# Fitting a minibinder to a charged protein surface

Charged side chains are comfortable in water, so a binder that buries them must offer something in return. This site on a DUF1064 domain-containing protein from Clostridium perfringens mixes acidic, basic and hydrophobic residues across strands and loops, all of which a 94-residue minibinder had to accommodate.

Target sequence: MSLCKGTVKIGKKNLKKGTNKYFFKRYLKKNYEFTVSEFKDRNKFELLEPVNVEGLDFLVDVEFKGIRTKEIDLRSIDNLEKYQFERYEQWVSNNLGISLENSKWKNKKFNWGILSVKLSKTVKEDLGCITIKVVYK

Starting binder: QDIDVFAVPDPDDPNIILVTVIFGDETAELRADLKTKIITYADGTPIPVKDPKDIILKIKKDKKQGKLAVQGKIKIELGGEEVSPKFYIRVPIQ

Here is the predicted structure of the unmutated complex.
Amino acid sequence: MSLCKGTVKIGKKNLKKGTNKYFFKRYLKKNYEFTVSEFKDRNKFELLEPVNVEGLDFLVDVEFKGIRTKEIDLRSIDNLEKYQFERYEQWVSNNLGISLENSKWKNKKFNWGILSVKLSKTVKEDLGCITIKVVYK
Amino acid sequence: QDIDVFAVPDPDDPNIILVTVIFGDETAELRADLKTKIITYADGTPIPVKDPKDIILKIKKDKKQGKLAVQGKIKIELGGEEVSPKFYIRVPIQ
């Protein structure tokens, strides 16, 4: 799985450790709607539309430190039917090898950095959200 | 500090999206009105917006699916901190 290798494909562009901020921004301007925020030497690009990653739709944020990719965040979309959300849970278990536990971050270390996954469920509505972070060292 | 965000359509009003934001032990309930394109707290209280860029509510039609794709983001204060919850939801066209 490309996520375990530290790579996220956004449309035709493979994001990975060392991806150049300026080339990525140019790619986004041509292909996506996004916002940019700045904090010290970090820039966060938030895509406004979901991106299909490995067969599932995610909201994607990409953070750069200087010109280098630092973190990629993936979050499941809202109001999924139970069977659709179960696909996210199954995908995480089967393809990332992570056993989910409600409201806890689960981490996997790799030579490129850390892959983190969190399952969040509400009690009253039985709604779920899965957040994945690809953090480069 | 992480935030958790959950968005669902209001079962009683098809023009309303109900959004729950959880930040530690603090919870905010928000209400996005798709007709007026205004986001408030659930009780109708206005959310202070210092900068127009701090609020996004975009609605796109998916004609093939008969649905609206709704993207929302808004900066709020919760638990003494500023947070920017965002959501993406598909709802039936009315």

Every structure and binding outcome here was computed, not measured. A script chose the mutations, all in the binder, and applied them to the current lead, initially the starting design. A variant's mutations were carried forward only if it became the lead.

## 1. D4E/K75R

The D4E/K75R variant looked like a better binder than the starting design in the prediction, and became the current lead. On the binder's first strand, E4 kept aspartate's salt bridge to target K118 and hydrogen bond to target S120. Binder position 75 made no lasting contact either way. Elsewhere, binder Q71 and K73 gained hydrogen bonds to target E33 and T35 while other contacts lapsed, leaving the cause unclear.

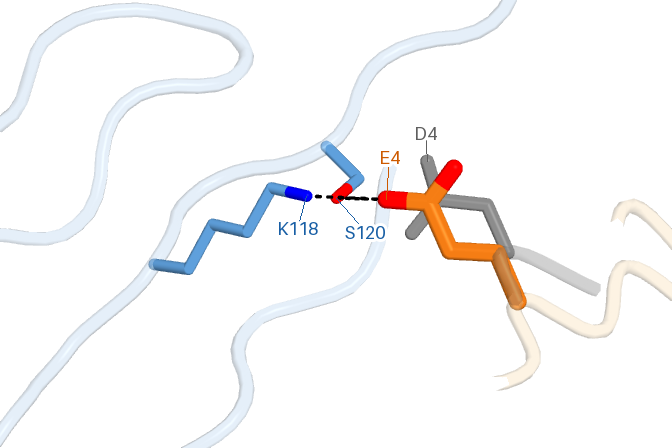
D4E beside target K118 and S120, with the old side chain gray, the new one orange and target residues blue. Throughout, dashed lines are the polar contacts of just the one model drawn; a bond that most other predictions lack is treated as absent in the text.

## 2. I56L/F87K/Y88R

I56L/F87K/Y88R was a large predicted setback, with no reliable binding pose. Binder Y88, on strand 8, had rested against target E49, P50, L59 and I77 while its backbone paired with target D78. Arginine plausibly suited that largely hydrophobic patch poorly, though the other mutations may have contributed.

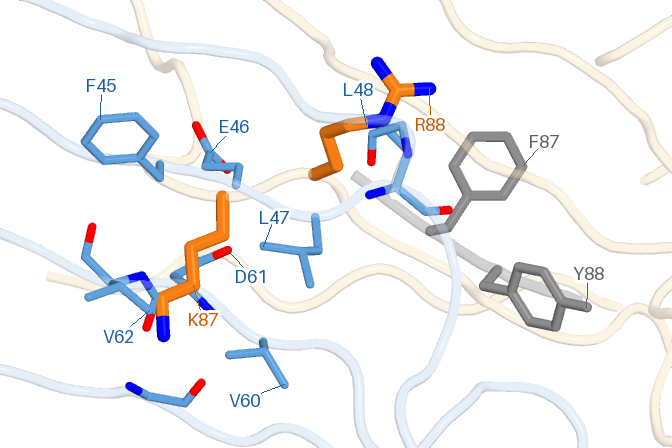
Y88R and F87K laid onto the earlier design's pose, near target residues including E46, L48 and D61.

## 3. E29K/T45S

E29K/T45S was predicted to preserve affinity. Neither position, on strand 3 and in a loop respectively, touched the target consistently before or after, which probably explains why even a charge reversal was tolerated.

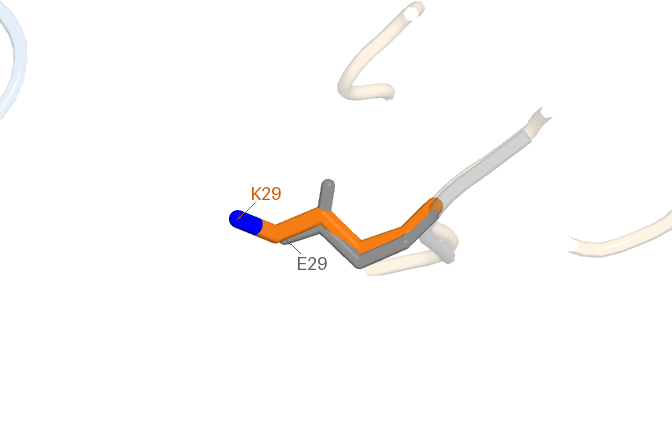
E29K, with no target residue close enough to draw.

## 4. K73R/R90N

With K73R/R90N, modelled binding was far weaker than the current lead's. On strand 6, binder R73 kept the salt bridge to target E46 but lost the hydrogen bond to T35. The short, neutral N90 gave up binder R90's salt bridge to target D57. Either change could have been responsible.

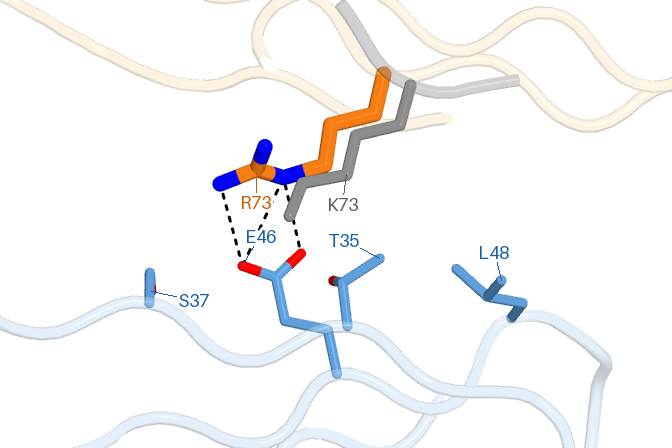
K73R among target T35, S37, E46 and L48.

## 5. E4R/F6H/K60S

E4R/F6H/K60S was strongly detrimental to predicted binding. Binder positions 4 and 60 lost their salt bridges to target K118 and E33. Binder F6 had lain across target S120, T122, G128 and C129, whereas the more polar histidine met only T122 and K124. Losing that broad aromatic cover may have mattered, but it was not tested alone.

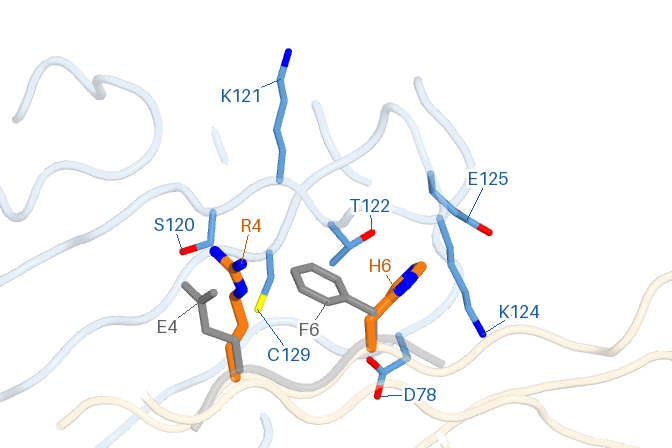
F6H and E4R near target residues including S120, T122, K124 and C129.

## 6. I56V/K60Y

The I56V/K60Y variant looked like a much worse binder in the model. Both positions lie on strand 5. Binder V56 still touched target L48, but Y60 found no stable partner to replace lysine's salt bridge with target E33. Binder Q71 also lost its hydrogen bond to that glutamate.

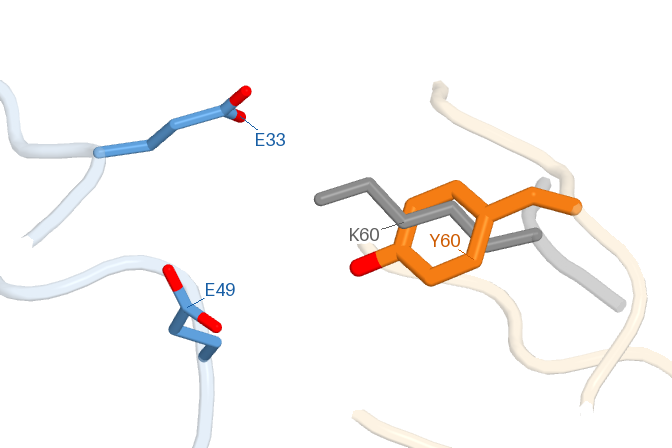
K60Y near target E33 and E49.

## 7. E4S/V5D

E4S/V5D amounted to a predicted setback. Binder S4 kept the hydrogen bond to target S120 without the bridge to K118. Binder D5 gained a salt bridge and a backbone hydrogen bond to target R75, while binder P9 lost touch with target N79. The new charge pair may not have repaid the cost of pulling aspartate out of water.

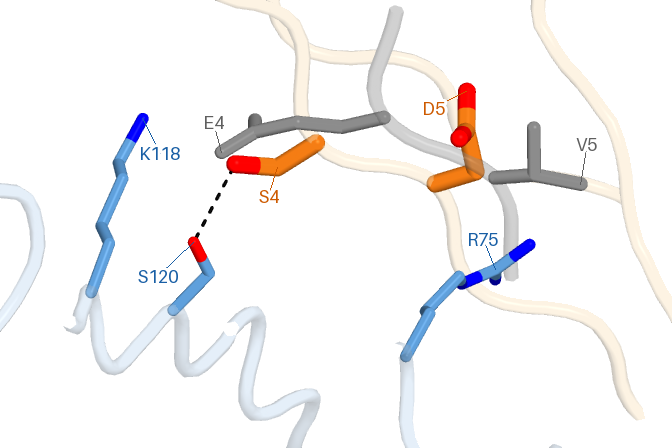
E4S and V5D with target R75, K118 and S120.

## 8. E4Q/K60Y/Y88F

E4Q/K60Y/Y88F was expected to leave affinity about unchanged. Binder F88 lost contact with target E49 and I77 but retained P50, L59 and the backbone pairing with D78. The salt bridges from binder positions 4 and 60 both disappeared, suggesting that neither was essential. K60Y alone therefore seems an incomplete explanation for variant 6.

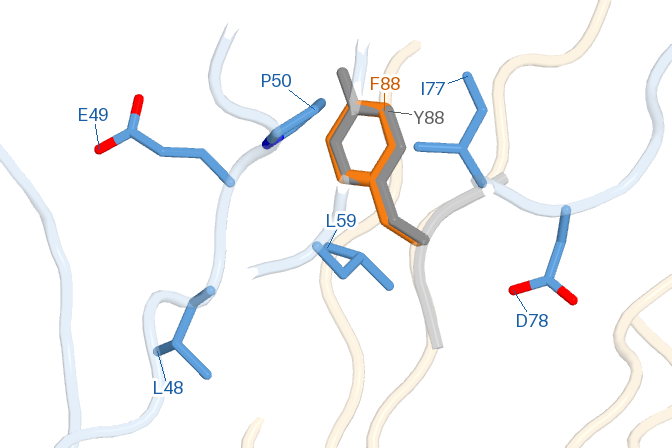
Y88F among target residues including E49, P50, L59 and I77.

## 9. F6Y/Q71K/Y88M

For F6Y/Q71K/Y88M, computed binding was far weaker than the current lead's, and no trustworthy pose emerged. Binder F6 acquired a hydroxyl, Y88 lost its ring, and Q71, which had contacted target E33 and L48, became charged. Altering both aromatic contacts at once may have been too much.

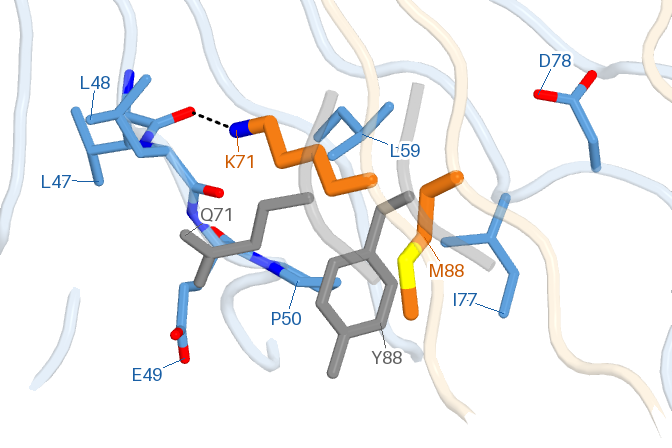
Y88M and Q71K near target residues including L48, P50, L59 and I77.

## 10. K58P/K86P/Y88F

K58P/K86P/Y88F was severely detrimental in the prediction, leaving the pose uncertain. Binder K58 had bridged to target E33. Binder K86 had bridged to target D61 and hydrogen-bonded with L47, V60 and R75. Proline lacks both the charge and a backbone NH, so it probably disrupted these contacts and their strands. Y88F had been tolerated in variant 8.

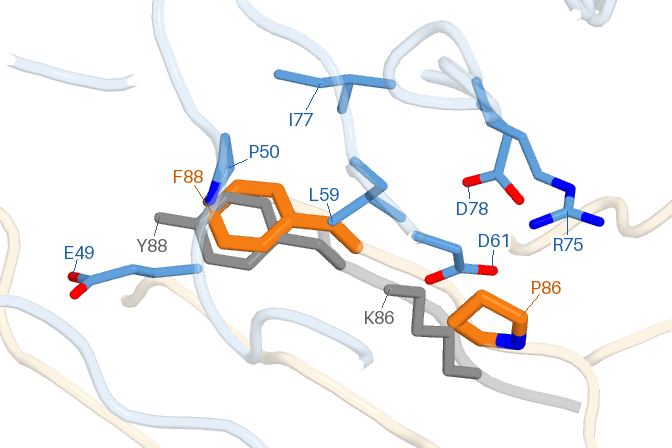
Y88F and K86P near target residues including L59, D61, R75 and D78.

## 11. V5I/K73N/R90M

The V5I/K73N/R90M variant looked like a far poorer binder computationally. Binder I5 only grazed the target, as valine had. Neutral N73 and M90 lost the salt bridges to target E46 and D57, and N73 also lost the hydrogen bond to T35. As in variant 4, changing positions 73 and 90 together obscured their separate roles.

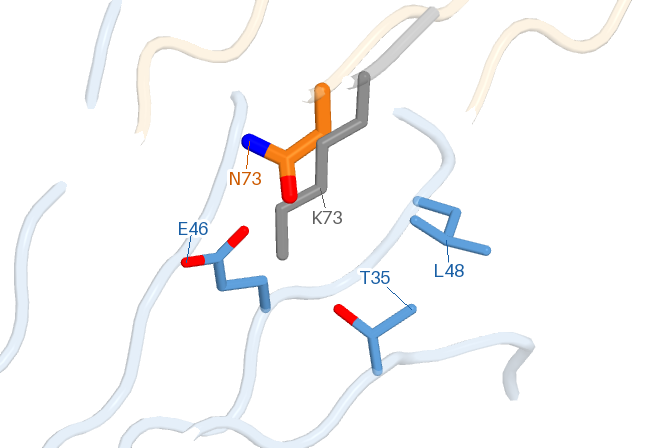
K73N beside target T35, E46 and L48.

## 12. E4D/K86R

E4D/K86R came out as a neutral change in the model. Binder D4 held the same contacts with target K118 and S120. Binder R86 maintained the bridge to target D61 and hydrogen bonds to L47 and R75, though not V60, suggesting that either long cation fits here.

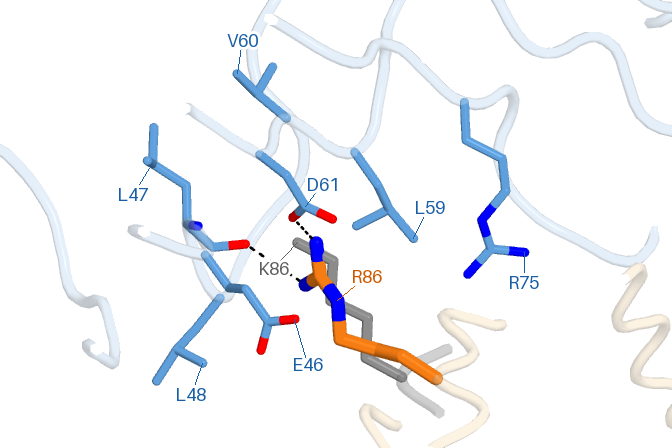
K86R surrounded by target residues including E46, L47, D61 and R75.

## 13. A7D/Q71L/R90F

A7D/Q71L/R90F was predicted to maintain affinity. Binder D7 lost a backbone hydrogen bond to target D78 and put a like charge beside it, while L71 still touched target L48. Binder F90 exchanged the D57 salt bridge for contact with target I77. That bridge thus seemed replaceable, raising suspicion of position 73 in variants 4 and 11.

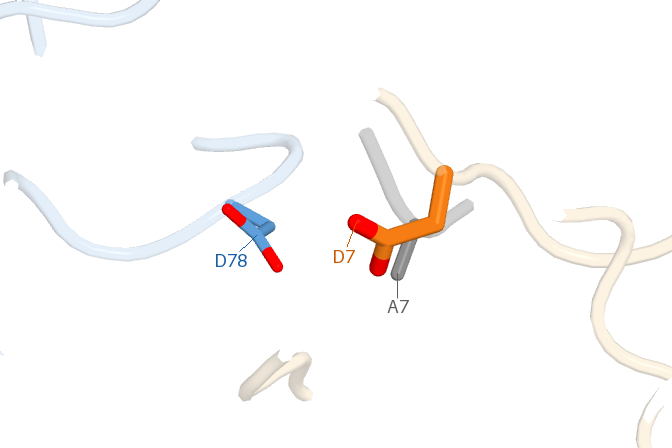
A7D next to target D78.

## 14. E4R/A7S

With E4R/A7S, modelled binding was on par with the current lead's. Binder S7 added a side-chain hydrogen bond to target D78, while binder Y88 lost its backbone bonds there. Binder R4 again lacked the bridge to target K118, so E4R alone probably did not account for variant 5.

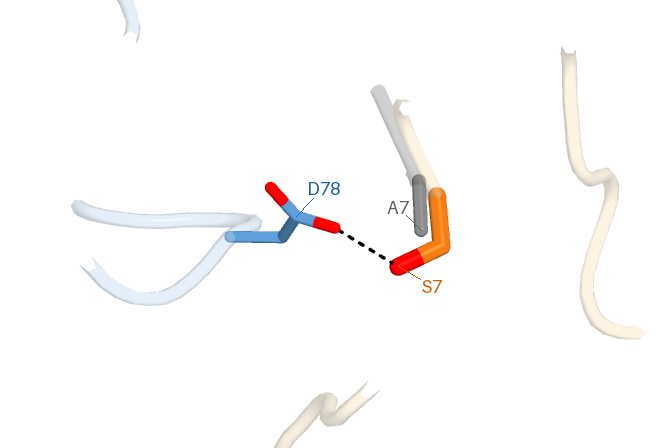
A7S next to target D78.

## 15. E4I/F87L

E4I/F87L was neutral for predicted binding. Binder I4 lost both polar links to the target and merely brushed S120 and C129. Binder L87 settled against target D78, which phenylalanine had hardly reached. Position 4 again appeared permissive, although compensation was possible.

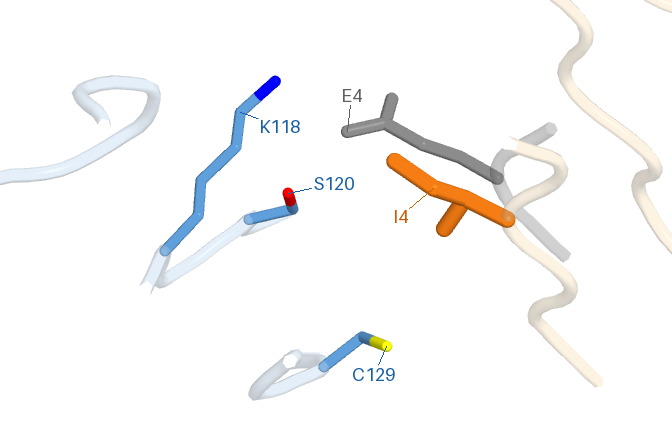
E4I near target K118, S120 and C129.

## 16. E4D/V8K/Q71R

The E4D/V8K/Q71R variant looked like a better binder in the prediction and became the current lead. Binder D4 kept its partners, K8 lay against target L127 as valine had, and R71 retained target L48 while losing the hydrogen bond to E33. Elsewhere, binder K86 gained a salt bridge to target E46 and binder Y88 a hydrogen bond to target E49. Added positive charge may have suited this acid-rich site, though neither new cation formed a salt bridge.

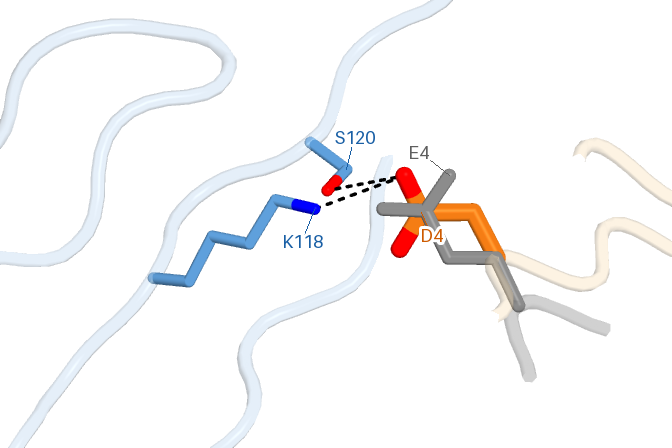
E4D beside target K118 and S120.

## 17. I76F/Y88F

I76F/Y88F was a major predicted setback. Binder F88 kept its hydrophobic and backbone contacts but lost target E49, including the hydrogen bond. Binder position 76 had no persistent target contact before or after. Since Y88F was tolerated in variant 8, either the hydroxyl mattered more in this lead or the bulkier F76 disturbed the binder's fold.

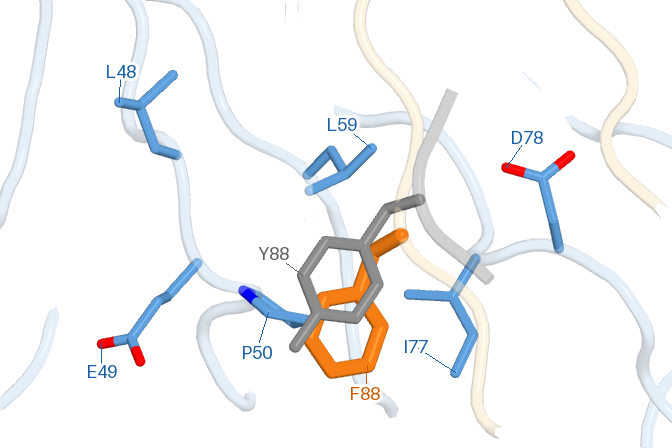
Y88F among target residues including E49, P50, I77 and D78.

## The final design

Variant 16 was the best design overall, with a confidently modelled interface and stronger predicted binding than the start. It carried V8K, Q71R and K75R, with position 4 back at aspartate.

Final binder: QDIDVFAKPDPDDPNIILVTVIFGDETAELRADLKTKIITYADGTPIPVKDPKDIILKIKKDKKQGKLAVRGKIRIELGGEEVSPKFYIRVPIQ

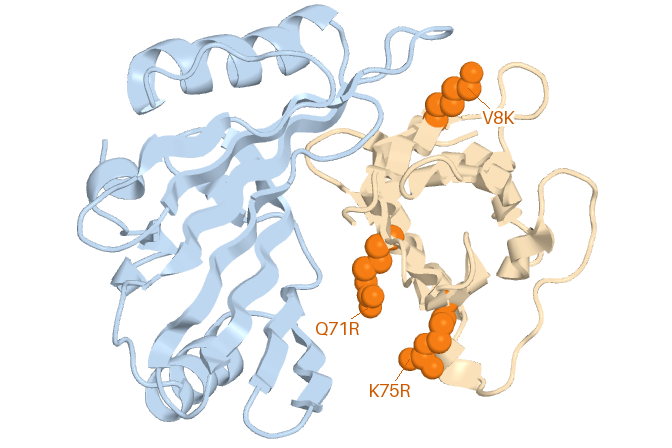
The final complex, with the target pale blue, the binder pale orange and side chains that differ from the start as orange spheres.

## What this target wants

Because mutations always came in groups, these preferences are inferences. The predictions favor an aromatic ring at binder position 88, preferably tyrosine, covering target P50, L59 and I77 with its backbone beside D78. They also favor phenylalanine at binder position 6, against the target surface around S120 and T122.

Facing the target's acids, they favor lysine at binder position 73 for E46 and lysine or arginine at 86 for D61. Binder K8 and R71 were favorable as a pair. Binder position 4 accepted varied chemistry, and the salt bridges from 60 and 90 were dispensable in some combinations.

The predictions argue against prolines in the contacting strands, removing the ring at binder position 88, and changing 73 and 90 together. Aspartate at binder position 5 and extra bulk at 76 also deserve caution.